Designing a nanobody against a Bacteroidota RidA family protein

A tyrosine sits on one of the target's helices with a leucine, a glutamate, two lysines and a phenylalanine nearby, so a binder meets both oily and charged surface. The target is a RidA family protein from Bacteroidota, possibly a single domain of it, and the binder is a 122-residue nanobody. Nothing here is tested at the bench: structures and effects on binding all come from a model.

Target sequence: MRTNWSSNTKLEKDFGFSRAVQIGNTLEVSGTSALEGTKIIGIGDITLQTEYIIKKIEFTLEEAGFSLADVVRTRIFIKDISKWEEVAQVHSYLFGTVMPASTLVEVSNLIHPDLLLEIEAQAVKENT

Starting nanobody: QVQLVESGGGSAQPGGSLRLSCAVSGSITRFDILGWFRQAPGKQRELVARIFVSTGIINYADSVKGRFTISRDNGWNTVYLQSNSLKPEDSAVYYCNVQRINVREEGVDDYWGQGTQVTVSS

The predicted pose of the binder on its target:
Amino acid sequence: MRTNWSSNTKLEKDFGFSRAVQIGNTLEVSGTSALEGTKIIGIGDITLQTEYIIKKIEFTLEEAGFSLADVVRTRIFIKDISKWEEVAQVHSYLFGTVMPASTLVEVSNLIHPDLLLEIEAQAVKENT
Amino acid sequence: QVQLVESGGGSAQPGGSLRLSCAVSGSITRFDILGWFRQAPGKQRELVARIFVSTGIINYADSVKGRFTISRDNGWNTVYLQSNSLKPEDSAVYYCNVQRINVREEGVDDYWGQGTQVTVSS
């Protein structure tokens, strides 16, 4: 069974995407940033943006009945690769026992200049 | 309601030390970020030091690195700033700040103390 999880944002409606898509025991969490409506959390503050983003992903996971422990992949899109260690420090703490497959790459732009990174995630529950 | 009460401010000579304390009502473990900011006359409030509670990450302003140390005591719900090797440019009102990341409300909840004056003679 397919479930589209929504935050009911204008952007989701206008561009035709969900906060997350669930099929069976898998959950695909959309690219998540520190953008809330027109507000950006943690301007100039990559550590705060990273923690905010991962907590937002965790909230989405929990609403769908998943947890961070179910995460099998993260993809991290960062504007300034020289800041990779600050992002990795937060990621390592929060995923240090989960150990997901991960990608961290530099991108030229995100949808707003004050967004420093974006993260997407995939979660899978084991069948029992 | 969150209450923050700073103490430990006062006067110091250059090279001296002060230890600032911030008593937080209830448990400080319910907050995601614990920190100290300062504001000198005619200047913007600036971050001095903070702790990210869940990760243990600590950030310091460049102007205080190696001289100031932030710490906490969960048993007494207190945040400290040990301020060593004080300089006249460290003179400011120091504010305790605690923050909760609140993804349900799409933001960060901010709580501030009343401030405590630190004055370093020139």

That tyrosine is Tyr52, and the nanobody's CDR3 loop lies against it. CDR2 faces target Asp45, Thr47, Leu48 and a second helical stretch around Tyr93, while CDR1 approaches target Glu51 and Lys55. Numbering runs sequentially along each chain and follows no antibody scheme. Every round makes its swaps in the parent sequence, the best nanobody so far.

1. What happens when a CDR3 glycine gains a long, charged side chain? G107R replaces a residue whose backbone hydrogen-bonds to target Tyr52. The variant outperforms the starting design in silico and becomes the parent sequence. Arg107 only brushes target Lys39, Ile41 and Tyr52, without that hydrogen bond, so the contacts do not explain the gain.

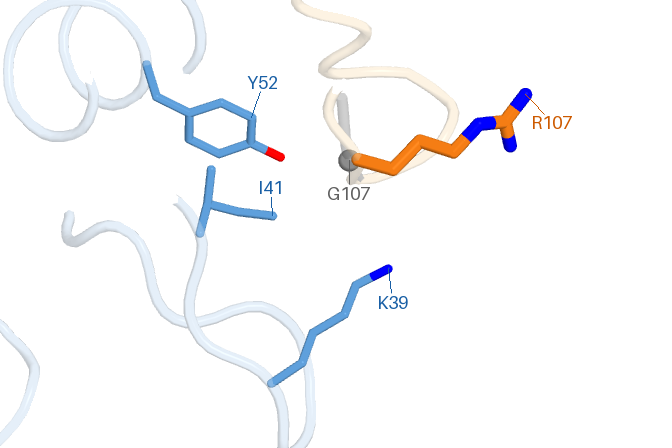
G107R beside target Lys39, Ile41 and Tyr52, with the old side chain gray, the new one orange and the target's residues blue. In every panel, a dashed line is a polar contact in that particular model; the description keeps to bonds found in a majority of the models.

2. How do two lysines fare in D32K/F52K? Binder Asp32, in CDR1, forms a salt bridge with target Lys55 but lies near the like-charged Glu51; binder Phe52, in CDR2, rests on target Thr47 and Leu48. In silico, the pair underperforms by a wide margin. The model cannot place this nanobody reliably. A positive charge facing Lys55 and another on an oily patch are both plausible causes.

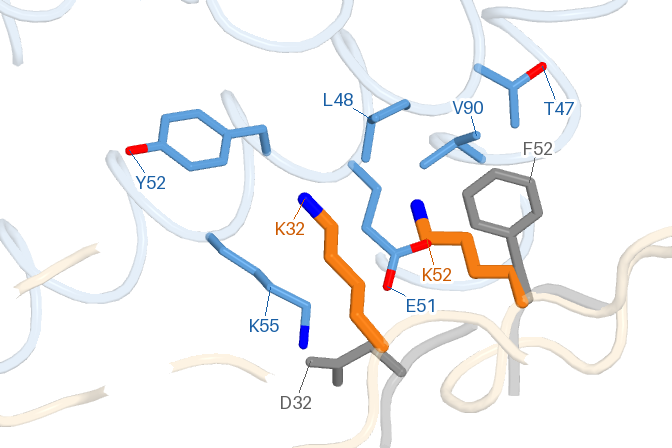
D32K/F52K laid onto the parent's pose, near target Thr47, Leu48, Glu51 and Lys55.

3. What if two arginines are exchanged together? R50S/R107H alters Arg50, the CDR2 salt-bridge partner of target Asp45, and the loosely touching Arg107. The result greatly underperforms the parent sequence in silico. Ser50 hydrogen-bonds to Asp45, His107 grazes target Glu36, and the pose shifts, taking Phe52 off target Thr47 and Ile101 off target Leu48. Losing the charge pair may unsettle the nanobody, though neither swap is isolated.

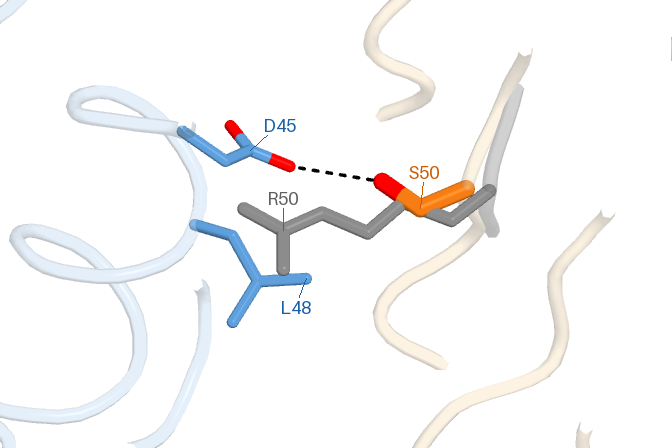
R50S near target Asp45 and Leu48, with the old binder laid onto the new pose.

4. And with R50Q/R107G, which puts glutamine opposite target Asp45 and returns glycine to the spot near target Tyr52? This variant underperforms in silico. Gln50 scarcely reaches Asp45, and Gly107 only skims target Ile41 and Tyr52. Undoing round 1 could account for the drop, as could the missing salt bridge.

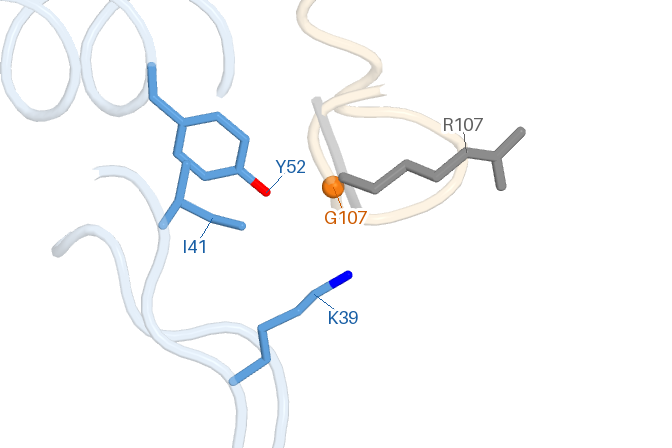
R107G beside target Lys39, Ile41 and Tyr52.

5. Does it matter which basic residue occupies position 30 of CDR1? R30K changes an arginine with no lasting contact to the target. The two versions perform about equally in silico, and the parent sequence stays. Lys30 finds no steady partner either, as might be expected of a conservative swap away from the interface.

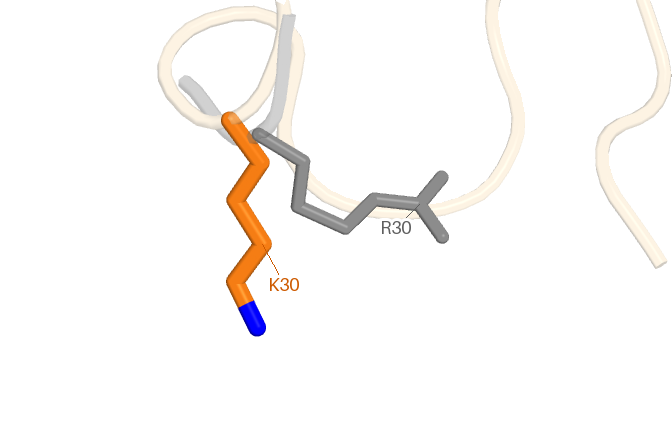
R30K, with no target residue close enough to draw.

6. How does a polar side chain do at position 103 of CDR3? V103Q replaces a valine nestled among target Tyr52, Lys55, Lys56 and Phe59. It underperforms heavily in silico. Gln103 hydrogen-bonds to the Tyr52 backbone and still touches the other residues, but binder Ile101 loses target Leu48. Aromatic rings and lysine stems make a largely nonpolar cradle, which probably suits compact valine better than an amide that must shed water to enter.

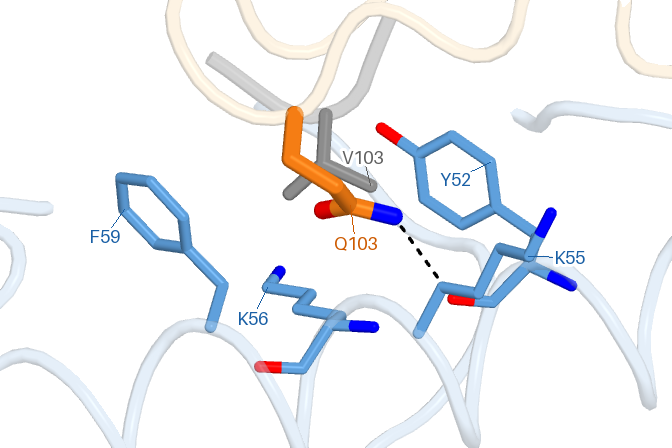
V103Q among target Tyr52, Lys55, Lys56 and Phe59.

7. What comes of making CDR2 more hydrophobic with R50L/S54I? Arg50 pairs with target Asp45, while Ser54 hydrogen-bonds to target Glu51 and, through its backbone, to Tyr93. The variant falls far behind, underperforming in silico, and yields no trustworthy pose. Neither new side chain can hydrogen-bond, so two target carboxylates may be left without partners.

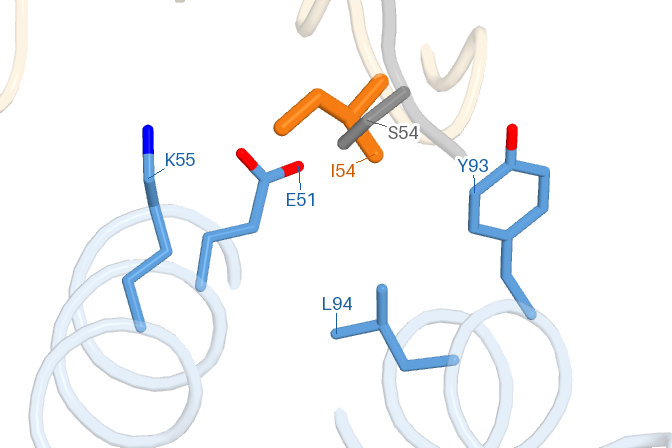
S54I near target Glu51, Lys55, Tyr93 and Leu94.

8. What about taking two neighboring charges out of CDR3? In E106G/R107Q, the outgoing Glu106 lies against the like-charged target Glu36 and makes a backbone hydrogen bond to Lys39, while Arg107 touches the target only lightly. This pair outperforms the parent sequence in silico, and both swaps are carried forward. Gly106 keeps the Lys39 bond with no acid facing Glu36, and the Gln107 backbone bonds to target Tyr52. Relieved repulsion and the regained bond may both contribute.

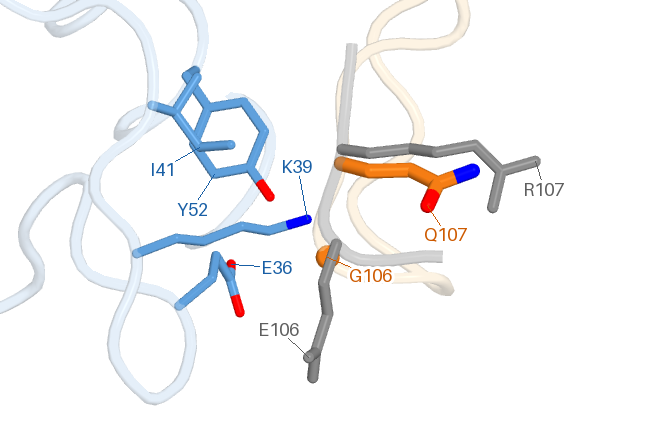
E106G/R107Q beside target Glu36, Lys39, Ile41 and Tyr52.

9. What does a longer polar residue do at position 54? S54Q replaces the serine bonded to target Glu51 and Tyr93. The variant draws level with the parent sequence in silico and is not kept. Gln54 instead hydrogen-bonds to target Lys55 and leans on Leu94, apparently trading one set of contacts for another of similar worth.

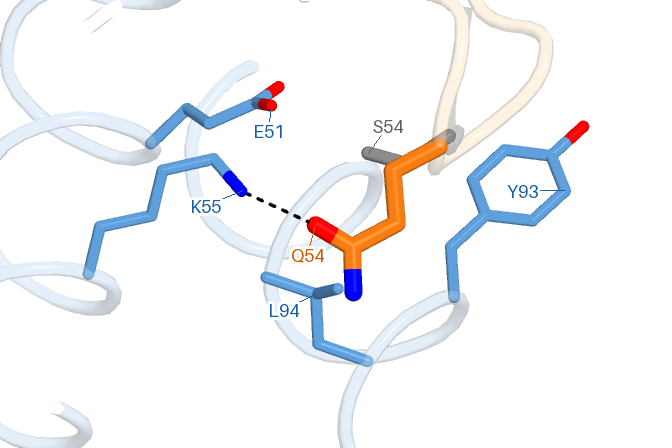
S54Q among target Glu51, Lys55, Tyr93 and Leu94.

10. Suppose the arginine in CDR2 moves along the loop: what then? R50Y/T55R replaces the partner of target Asp45 and a threonine resting on target Tyr93. In silico it underperforms severely. Tyr50 hydrogen-bonds to Asp45, and Arg55 forms a salt bridge with target Glu51 and bonds to the backbone of Gln89 and Val90, while binder Ser54 loses Glu51. The new bonds may not repay the lost Asp45 bridge, or Arg55 may crowd its neighbors.

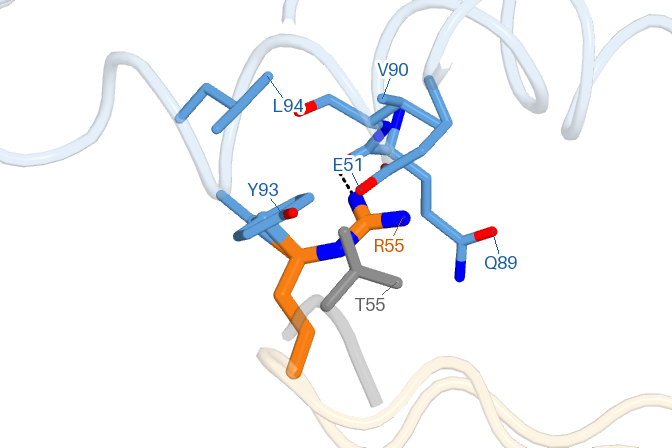
T55R near target Glu51, Gln89, Val90, Tyr93 and Leu94.

11. How does V103Q fare now that positions 106 and 107 have changed? The valine still sits among target Tyr52, Lys55, Lys56 and Phe59. The swap again underperforms in silico, though less steeply. Gln103 touches those same residues and bonds to the Tyr52 backbone, yet binder Ile101 once more leaves target Leu48. The repeat suggests that glutamine here disturbs the loop's fit.

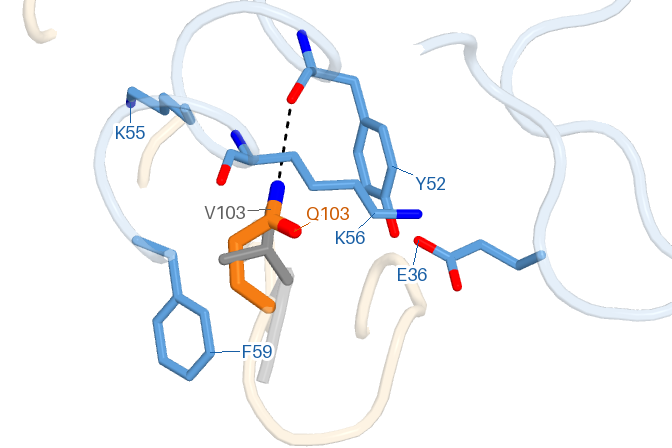
V103Q in the newer parent, near target Tyr52, Lys55, Lys56 and Phe59.

12. What follows from enlarging one side chain and shrinking another? F52W/R104S changes the ring on target Thr47 and Leu48 and the CDR3 arginine lying against target Phe59. The combination underperforms in silico. Trp52 keeps the old contacts and adds target Glu51, and Ser104 still meets Phe59. Tryptophan may be too bulky or serine may cover too little, but the contacts do not settle it.

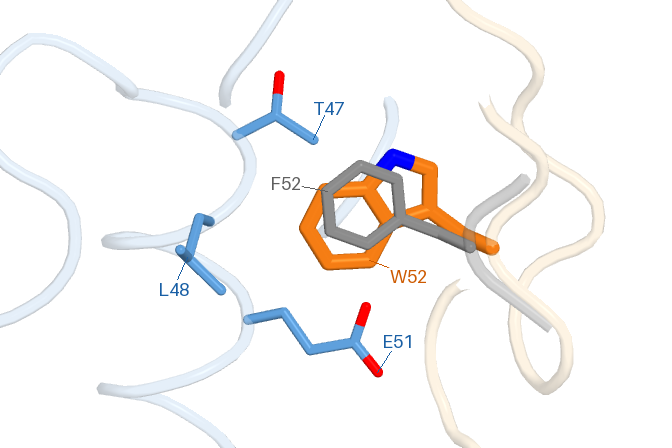
F52W against target Thr47, Leu48 and Glu51.

13. And if only the arginine against target Phe59 changes, in R104K? In silico the variant runs about even with the parent sequence, which is retained. Lys104 also lies against Phe59, suggesting that either long, basic side chain can cover the ring.

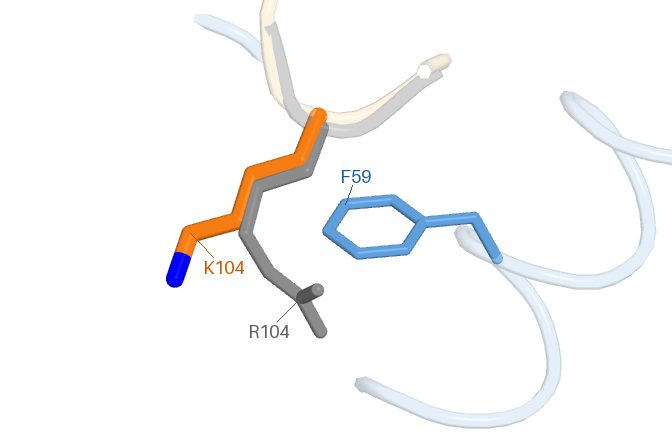
R104K beside target Phe59.

14. How do hydrogen bonds compare with nonpolar contact at binder position 52? F52Q removes the ring from target Thr47 and Leu48. On its own, this swap underperforms in silico. Gln52 bonds to Thr47 and target Glu51 but no longer reaches Leu48, which binder Ile33 now touches. The polar links seem a poor return for phenylalanine's snug fit.

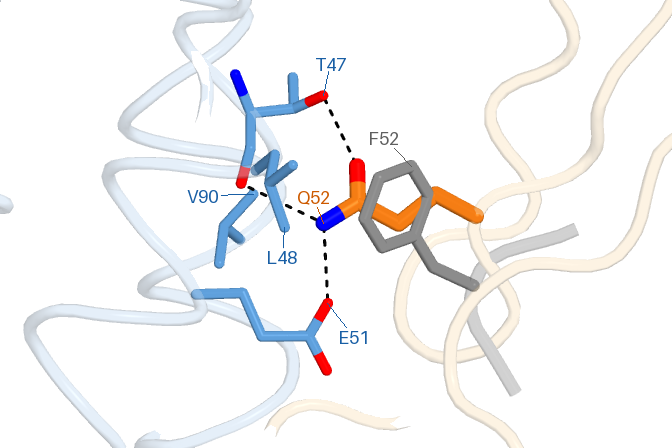
F52Q near target Thr47, Leu48, Glu51 and Val90.

15. What do larger residues bring in D32E/I57W? Asp32 pairs with target Lys55, and Ile57 of CDR2 fits against target Thr47, Gln89 and Val90. The variant underperforms in silico, and by a long way. Glu32 preserves the salt bridge while pressing against target Glu51; Trp57 leaves Thr47 and Val90 to lie on target Glu86 and Gln89. The vacated niche is a likely cost, though closer acid-to-acid contact may add to it.

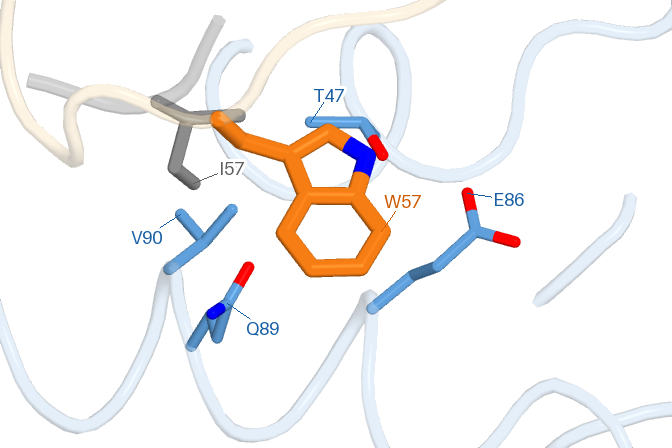
I57W near target Thr47, Glu86, Gln89 and Val90.

16. Where does F52L/G106E lead? It alters the ring on target Thr47 and Leu48 and the glycine whose backbone bonds to target Lys39. The outcome is a large underperformance in silico. Leu52 touches Thr47 and target Glu51 but misses Leu48, and Glu106 faces target Glu36 again. Binder Val103 and Gln107 both lose their hold on target Tyr52. Renewed repulsion would fit round 8, but the leucine may share the blame.

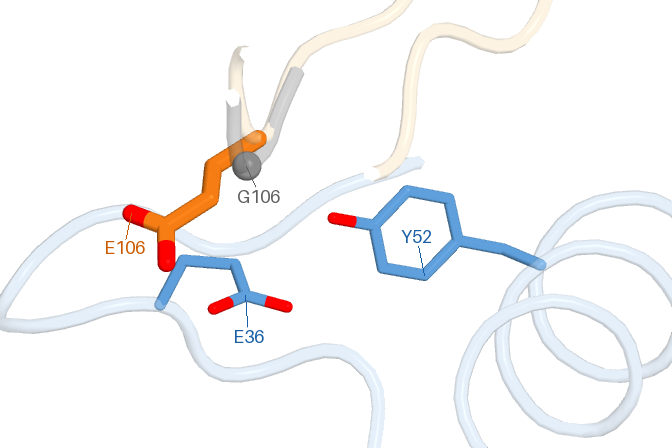
G106E beside target Glu36 and Tyr52.

17. How do a leucine in CDR2 and an acid in CDR3 fare together? T55L/V103E replaces the threonine on target Tyr93 and the valine among target Tyr52, Lys55, Lys56 and Phe59. This design underperforms the parent sequence in silico. Leu55 spreads over target Glu51, Val90, Tyr93 and Leu94, while Glu103 loses Phe59 and forms no salt bridge with either lysine. That fits a nonpolar preference at 103, although the leucine's own effect is unknown.

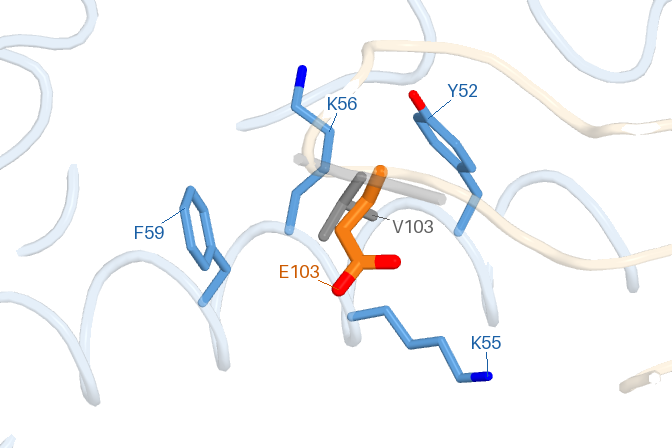
V103E among target Tyr52, Lys55, Lys56 and Phe59.

The best design is the one from round 8, which differs from the start by E106G/G107Q. It outperforms the starting nanobody in silico by a large margin, and its interface is predicted with confidence.

Final nanobody: QVQLVESGGGSAQPGGSLRLSCAVSGSITRFDILGWFRQAPGKQRELVARIFVSTGIINYADSVKGRFTISRDNGWNTVYLQSNSLKPEDSAVYYCNVQRINVREGQVDDYWGQGTQVTVSS

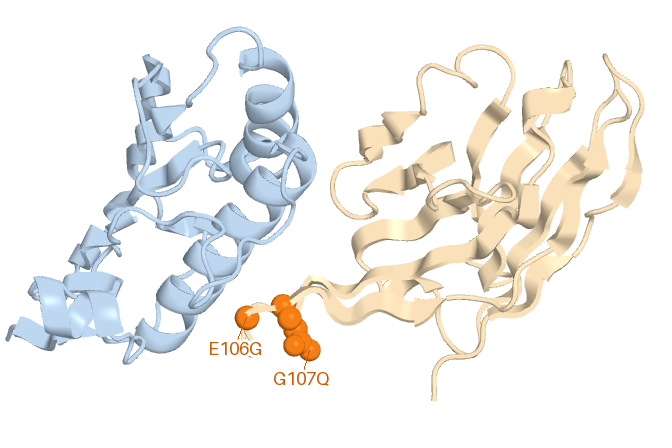
The final complex, with the target pale blue, the binder pale orange and the side chains that differ from the start as orange spheres.

What, then, does this target want from a binder? The predictions favor nonpolar cover along its Tyr52 helix: binder Ile101 against target Leu48 and Tyr52, Val108 against Tyr52, a compact valine at 103, and arginine or lysine at 104 over target Phe59. They also favor an uncharged Gly106 and Gln107, whose backbones bond to target Lys39 and Tyr52.

In the other loops, the preferred design keeps Phe52 on target Thr47 and Leu48, Thr55 on Tyr93, and Ile57 against Thr47 and Val90. Binder Asp32 and Arg50 supply salt bridges to target Lys55 and Asp45. Every design lacking Arg50 does worse, though each carries a second swap, as do those changing 32, 55 or 57. Position 54 accepts polar serine or glutamine, and position 30 either basic residue tried.

The predictions argue against polar side chains at binder positions 52 and 103 and, less directly, against an acid facing target Glu36 or tryptophan at 52 or 57. An added hydrogen bond is no guarantee of better predicted binding when it comes at the expense of a close nonpolar fit.